The target is holo-[acyl-carrier-protein] synthase from Bacillota.

Target sequence: MELRNGMDLVEVDRIARAMETGPFLRRFFSPEEQAYFLLRKQAPQTVAANFAAKEAFAKAMGTGVRGFALREVAVLRDPLGRPYLALSGRAAALGEGWRFAVSLTHTQTTAGAVITAWKE

Starting binder sequence: MKEFNKLLEQFLQALLELREKDPAAHKDAANLLDDFLYALEKKSVKGMKRVVKTNYKKIKKYSKKNPKTVKRIFKLAVKMIKVFAKANQ

This is the structural model for those sequences.
Amino acid sequence: MELRNGMDLVEVDRIARAMETGPFLRRFFSPEEQAYFLLRKQAPQTVAANFAAKEAFAKAMGTGVRGFALREVAVLRDPLGRPYLALSGRAAALGEGWRFAVSLTHTQTTAGAVITAWKE
Amino acid sequence: MKEFNKLLEQFLQALLELREKDPAAHKDAANLLDDFLYALEKKSVKGMKRVVKTNYKKIKKYSKKNPKTVKRIFKLAVKMIKVFAKANQ
């Protein structure tokens, strides 16, 4: 078994300010994520947590130069509200053969994510 | 906007169901949603209608494998446009 992990912390205020820039959500988030944010009244903490998870994924896969767009790493929720990764494009190629677990957390000021990746 | 949000949630659910059953169909339907949300951001009813029309040919080919879900995605998109247009008149 091969095991990797990555973690990232993101300041919610930085995300809130970035969201004021017109293309931010479309540039960095999948359409499914964008729809989810709309349903959650675009709470900056939710956006920041998803953003942190994308950065944590990049760290887990060992890429300083990503080779994929962050929107290709979608952070979605199952019916129980549990986060999971849905990969597309170059991110899907990088993740081929890997399984992922996602943990998200936030306060009013900080969002964090841990990605655990493993191969059998 | 309550009705619009309910329709958007149903659209998202249908899209995520499609991901399980037909990843190729999901990819094209996700692109529809991406363009639709862009047109919505611009508050362009004409843009939203164009997005649905443009993507119809690309997505209807998946009806053979997923007839109910593909039909539902288009019905929801059209209904969202109608609700949005009425609320903004």

All structures and binding effects here are predictions; none of these binders has been made or tested.

## Variant 1: L33E

L33E puts a charged side chain in the binder's second helix. The model cannot place the starting binder reliably, so L33 has no known partner. The variant is predicted to bind more weakly. Its placement is also uncertain, leaving no contacts to explain the loss.

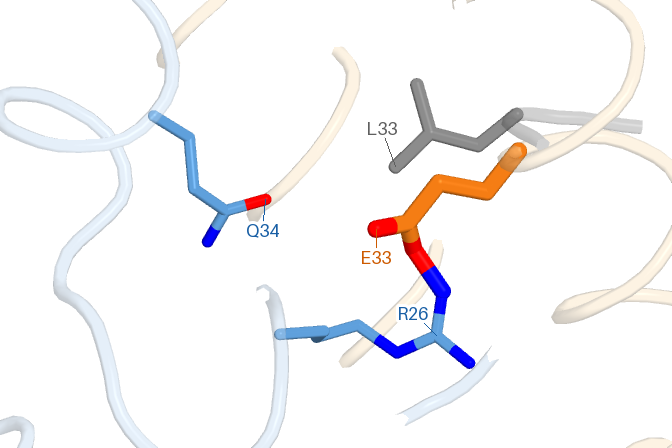
L33E near target R26 and Q34, with the old binder overlaid on the new pose, the old side chain gray, the new one orange and target residues blue. These views use one predicted model apiece and draw its polar contacts as dashes; some don't hold up in repeat predictions, and the text doesn't count them.

## Variant 2: R72L

R72L replaces an arginine in the binder's fourth helix, again with no known partner. By the model, this variant is more likely to bind, and it becomes the parent sequence for further changes. The binder now has a defined position, yet L72 makes no lasting contact with the target. Any benefit is probably indirect, perhaps through the binder's fold.

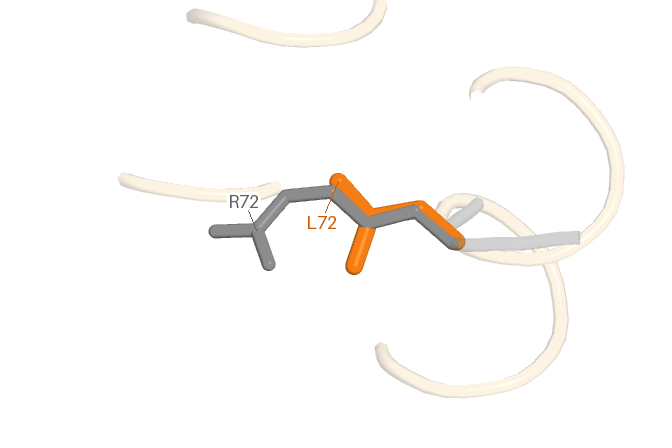
R72L, with no target residue close enough to draw.

## Variant 3: L12A and L16M

Both changes lie in the binder's first helix, where L12 rests against target E32 and L16 grazes target E32, L76 and Y84. Predicted binding is about the same, and neither change is kept.

A12 only brushes target A35, while M16 settles against target L76. Binder R19 gains a salt bridge to target E32, and binder L37 loses touch with target A35. These gains and losses may cancel.

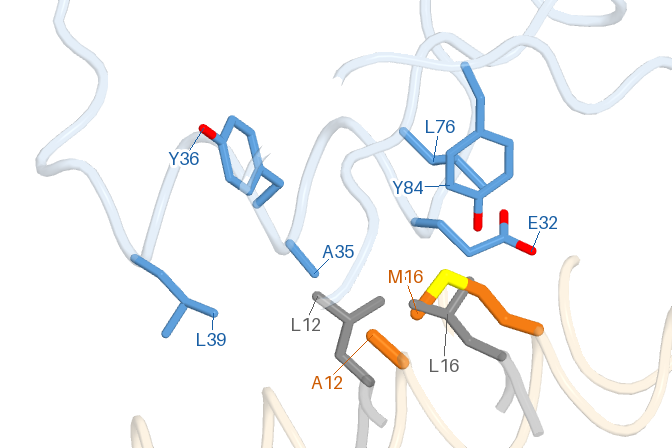
L12A and L16M with target E32, A35, L76 and Y84.

## Variant 4: D34E and Y38E

In the second helix, binder D34 forms salt bridges with target R26 and R71, hydrogen-bonds to target Q34 and lies against target P31. Binder Y38 leans on target R26. With both changed to glutamate, the modelled interface deteriorates, and the binder has no reliable position. Losing the ring beside the arginine may matter, but the two changes cannot be separated here.

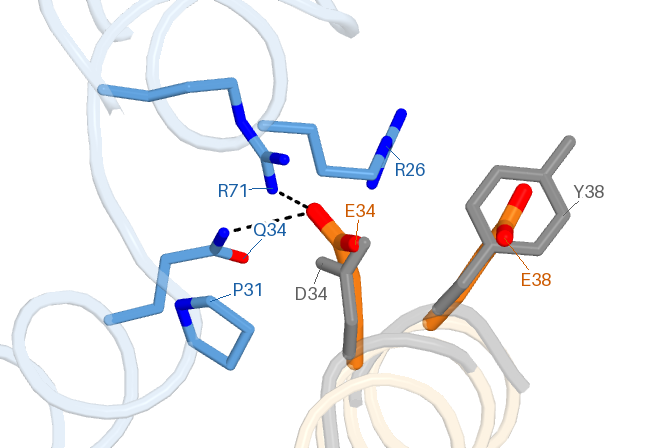
D34E and Y38E with target R26, P31, Q34 and R71.

## Variant 5: A30G and D35Y

These changes also fall in the second helix. Binder A30 lightly touches target P31 and E32, and binder D35 forms a salt bridge with target R26. The variant is predicted to bind much more weakly, and its placement becomes uncertain. Tyrosine cannot supply the negative charge, and glycine tends to loosen helices, so either change could contribute.

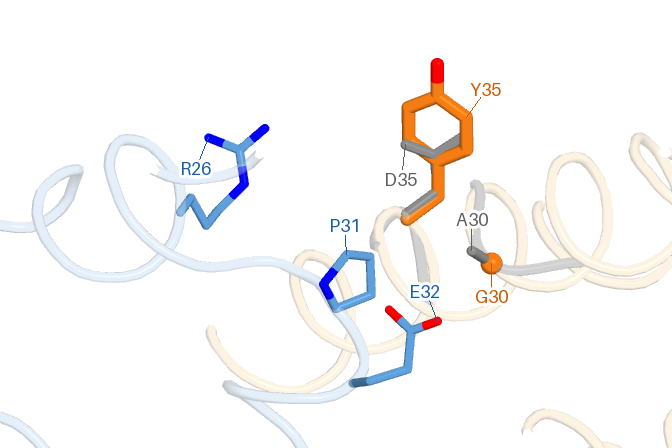
A30G and D35Y with target R26, P31 and E32.

## Variant 6: D34Q

D34Q puts a longer, neutral side chain in place of the binder aspartate that pairs with target R26 and R71. The model rates binding as less likely and finds no dependable arrangement. Glutamine can form hydrogen bonds but not salt bridges, which suggests that these arginines want an acidic partner.

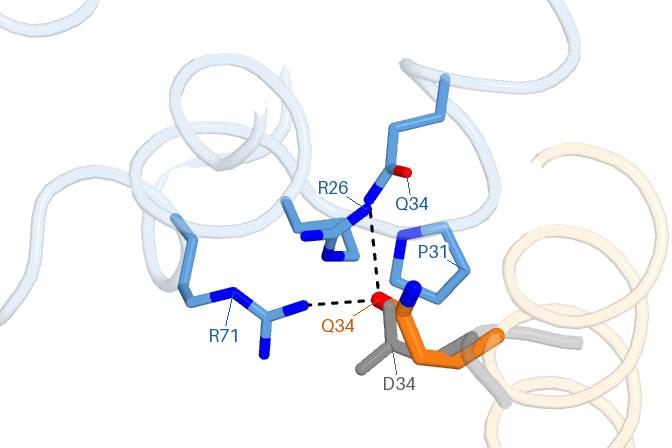
D34Q with target R26, P31, Q34 and R71.

## Variant 7: R19W

R19, in the binder's first helix, lies against target A86 and hydrogen-bonds to the backbone of target L87. With R19W, predicted binding weakens, and the binder's position is no longer clear. A rigid ring may be unable to reach this target strand as the flexible arginine does.

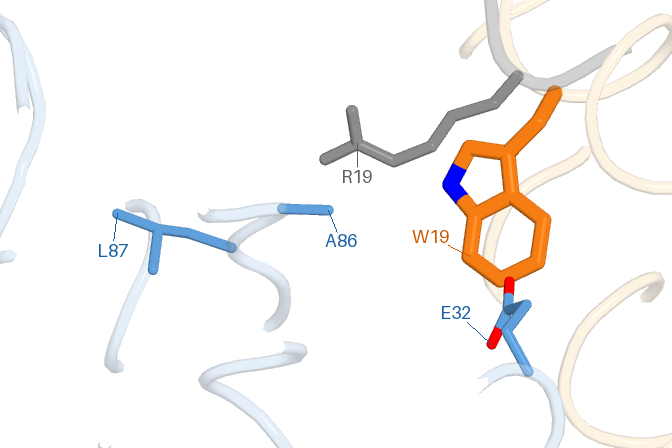
R19W overlaid on the earlier pose, with target E32, A86 and L87.

## Variant 8: A30G

Here A30G appears alone, removing the binder methyl group that grazes target P31 and E32. The modelled interface deteriorates, and no reliable placement remains. Because the contact is so light, helix stability may be the issue. The loss is smaller than in variant 5, suggesting that D35Y adds its own cost there.

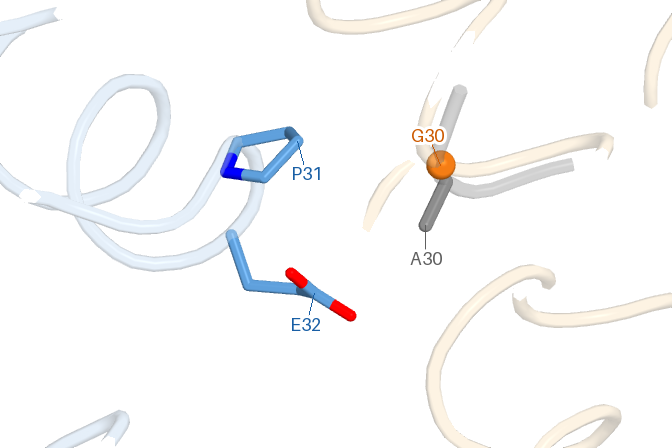
A30G with target P31 and E32.

## Variant 9: E9K and K82E

Two binder charges are reversed. E9, in the first helix, rests against target L39, while K82, in the fourth, has no regular target partner. This variant is predicted to bind more tightly, and both changes enter the parent sequence.

K9 still lies against target L39, presumably through its hydrocarbon stem, and E82 makes no persistent contact. The contacts neither explain the gain nor show which change is responsible.

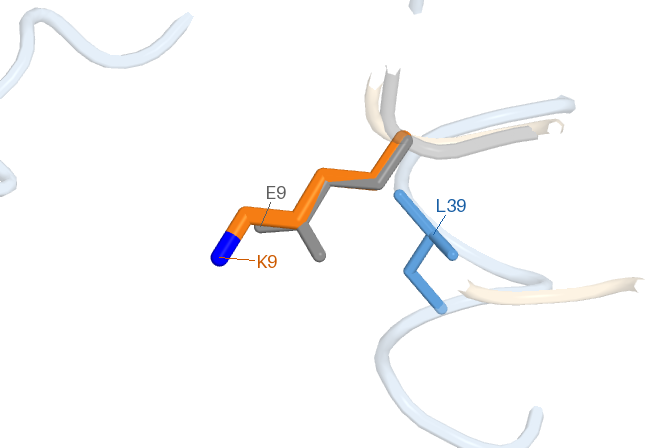
E9K with target L39.

## Variant 10: R19K

In the updated parent sequence, binder R19 only skims target Y84 and A86. R19K preserves its positive charge. The variant is far less likely to bind, by the model, and cannot be placed with confidence. Charge alone seems insufficient; arginine's reach and flat hydrogen-bonding tip may both count.

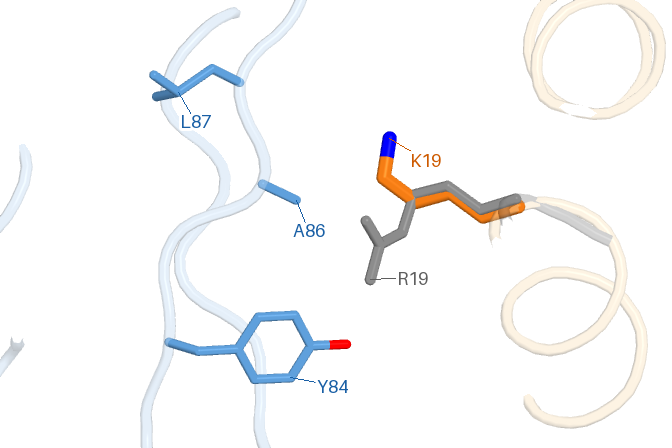
R19K with target Y84, A86 and L87.

## Variant 11: L12V and L33Y

Binder L12 sits against target E32, and binder L33 against target P31. The first becomes a smaller valine and the second a bulkier tyrosine. The modelled interface deteriorates sharply, leaving the binder without a settled position. Tyrosine may crowd the proline, and valine suits helices less well than leucine or the alanine tolerated in variant 3. Neither change is isolated.

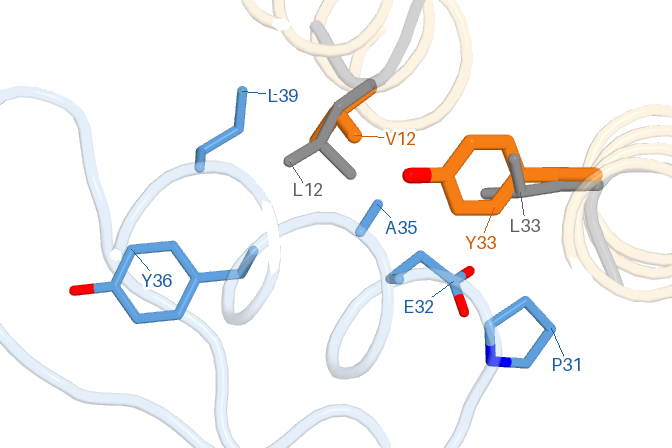
L12V and L33Y overlaid on the earlier pose, with target P31, E32, A35, Y36 and L39.

## Variant 12: D35S and Y38N

Small, neutral side chains replace two binder residues that meet target R26: D35 through a salt bridge and Y38 through packing. Predicted binding is much weaker.

S35 makes no lasting contact, though N38 still touches target R26, and binder D34 gains a backbone hydrogen bond with that arginine. This apparently cannot make up for losing the charge and the ring together.

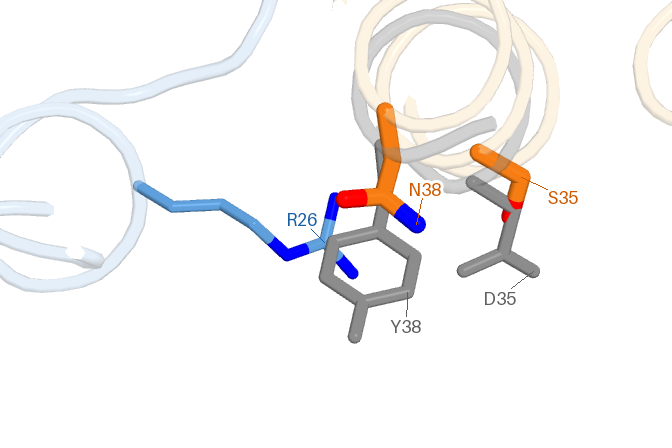
D35S and Y38N with target R26.

## Variant 13: L37K

L37K introduces a charge where the binder's second helix presses against target Q34 and A35. By the model, binding becomes far less likely. The binder adopts a different pose, with K37 against target M7 and near the like-charged target K59. The original site probably accommodates a buried charge poorly.

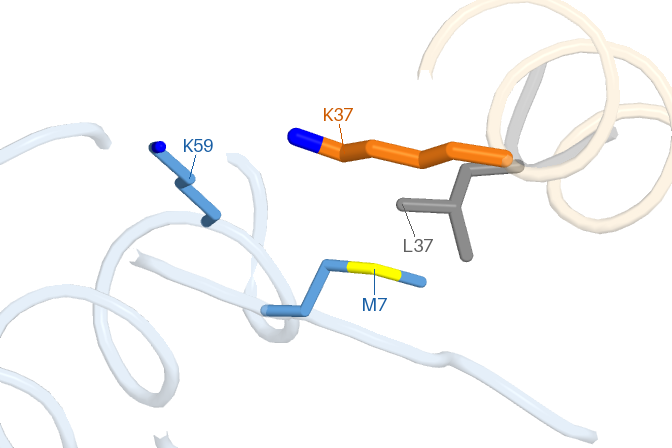
L37K with target M7 and K59, the old binder overlaid on the new pose.

## Variant 14: R19E

R19E reverses the charge of the binder residue that brushes target Y84 and A86. The variant is predicted to bind far more weakly, and its placement is unresolved. Repulsion from target E32 could contribute, but the lysine result points to a need for more than the matching charge.

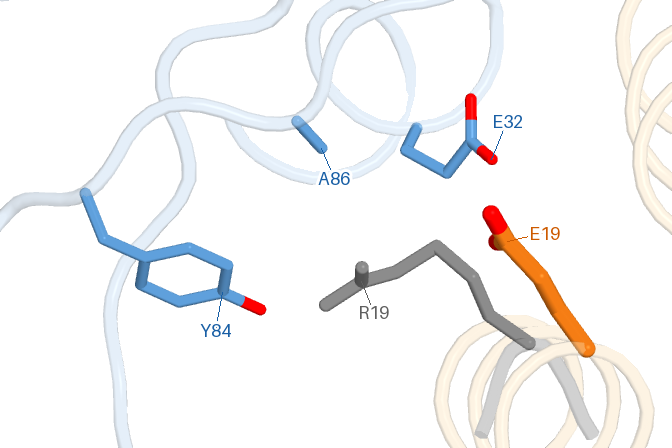
R19E overlaid on the earlier pose, with target E32, Y84 and A86.

## Variant 15: R19T

R19T offers a short, neutral side chain at the same light contact with target Y84 and A86. The modelled interface deteriorates greatly, again with no dependable pose. Aromatic, basic, acidic and small polar replacements all fall short, implying something specific to arginine that its modest contacts do not fully explain.

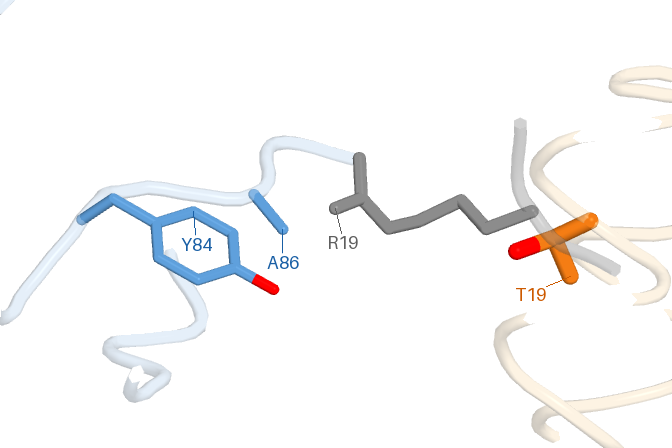
R19T overlaid on the earlier pose, with target Y84 and A86.

## Variant 16: M1S

M1S alters the loop at the binder's N-terminus, where methionine has no consistent contact with the target. The variant is predicted to bind much more tightly and becomes the parent sequence. S1 has no consistent contact either, so the interface offers no explanation. Serine often caps the start of a helix, which might steady the first helix here.

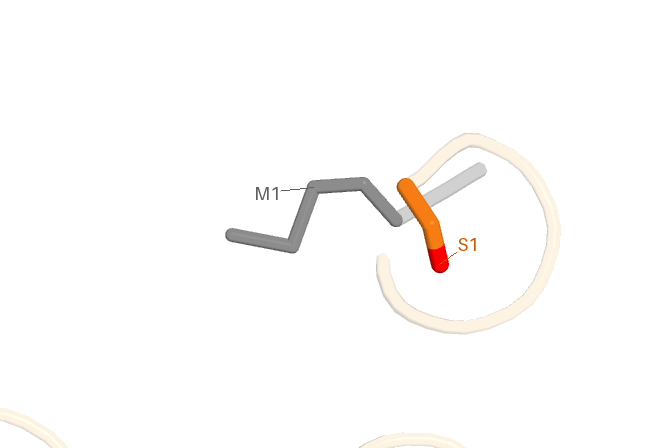
M1S, with no target residue close enough to draw.

## Variant 17: D34E and N55H

D34E lengthens the binder acid that contacts target R26, P31, Q34 and R71. N55H changes a third-helix residue with no regular target partner. The modelled interface holds roughly level, and the parent sequence stays as it is.

E34 keeps the contacts with target P31 and Q34 and the salt bridge to target R71, but loses target R26. Binder R19 gains a hydrogen bond to the backbone of target L87, and binder A30 and L33 gain contacts with target P31 and A35, respectively. Binder L12 loses target Y36. Small adjustments seem to accommodate the longer acid. This casts suspicion on Y38E in variant 4, although the parent sequences differ.

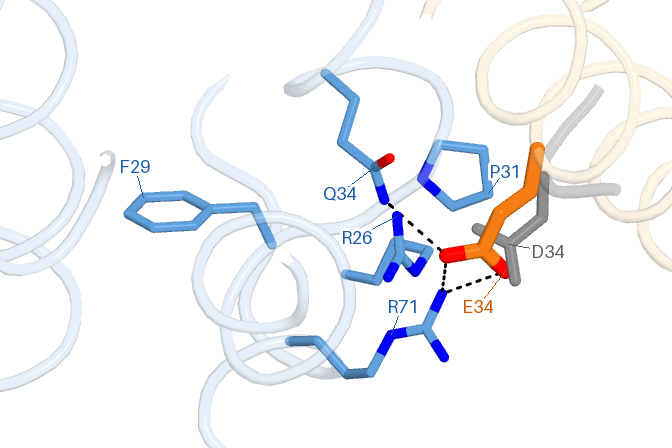
D34E with target R26, P31, Q34 and R71.

## Variant 18: L37V

L37V shortens the binder side chain lying against target Q34 and A35 while keeping it nonpolar. Binding is much less likely, by the model. V37 touches target Q34 but no longer A35; binder L12 loses target Y36, and binder L33 picks up target E32. Together with L37K, this suggests that the site needs both leucine's reach and its nonpolar character.

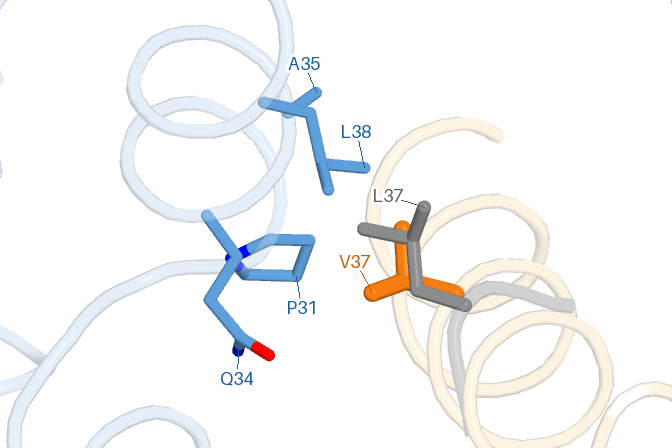
L37V with target P31, Q34, A35 and L38.

## Variant 19: H26R

H26, in the binder's second helix, hydrogen-bonds to target E32. With H26R, predicted binding weakens greatly.

The new arginine makes no lasting target contact. Binder R19 forms a salt bridge with target E32, and binder L33 gains target E32 and A35. Along the first helix, however, binder N5, L8 and L15 lose target L39, A35 and E32, respectively. The compact histidine may help hold an alignment that the longer arginine disturbs.

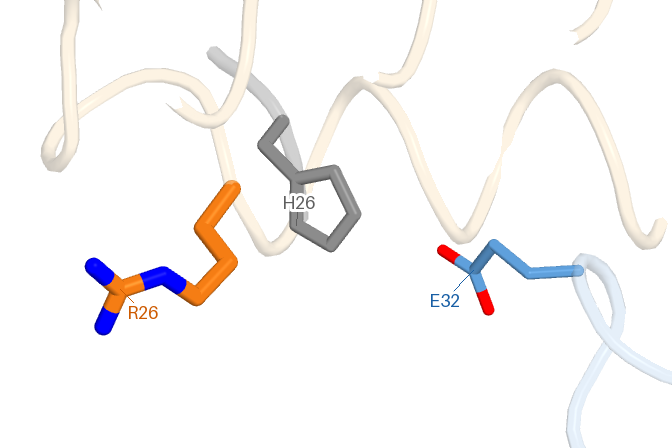
H26R with target E32.

## What this target wants from a binder

The best design is variant 16, which carries M1S, E9K, R72L and K82E. It is predicted to bind much more tightly than the starting binder, and its interface is modelled with confidence.

Final binder sequence: SKEFNKLLKQFLQALLELREKDPAAHKDAANLLDDFLYALEKKSVKGMKRVVKTNYKKIKKYSKKNPKTVKLIFKLAVKMIEVFAKANQ

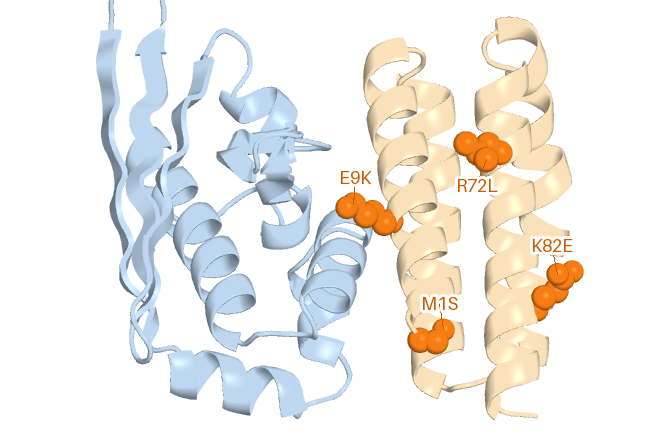
The final complex, with the target pale blue, the binder pale orange and side chains that differ from the start as orange spheres.

The binder's first two helices carry the interface. In the first, N5, L8, K9, L12, L15 and L16 cover the target helix at E32, A35, Y36, L38 and L39, mostly with nonpolar surface. Binder positions 12 and 16 show some latitude, while the predictions strongly favor arginine at 19, beside target A86.

In the second helix, the predictions favor histidine at binder position 26 to bond with target E32, alanine over glycine at 30, and leucine at 37 against target Q34 and A35. They also favor an acid at binder position 34, facing target R26 and R71. Less directly, they support keeping binder L33 against target P31, and binder D35 and Y38 around target R26.

The changes to avoid are those that remove these acids, shorten or charge the side chain at binder position 37, or treat one basic residue as interchangeable with another. Of the retained changes, only E9K touches the target, so the predictions favor preserving this binding face while exploring the rest of the binder.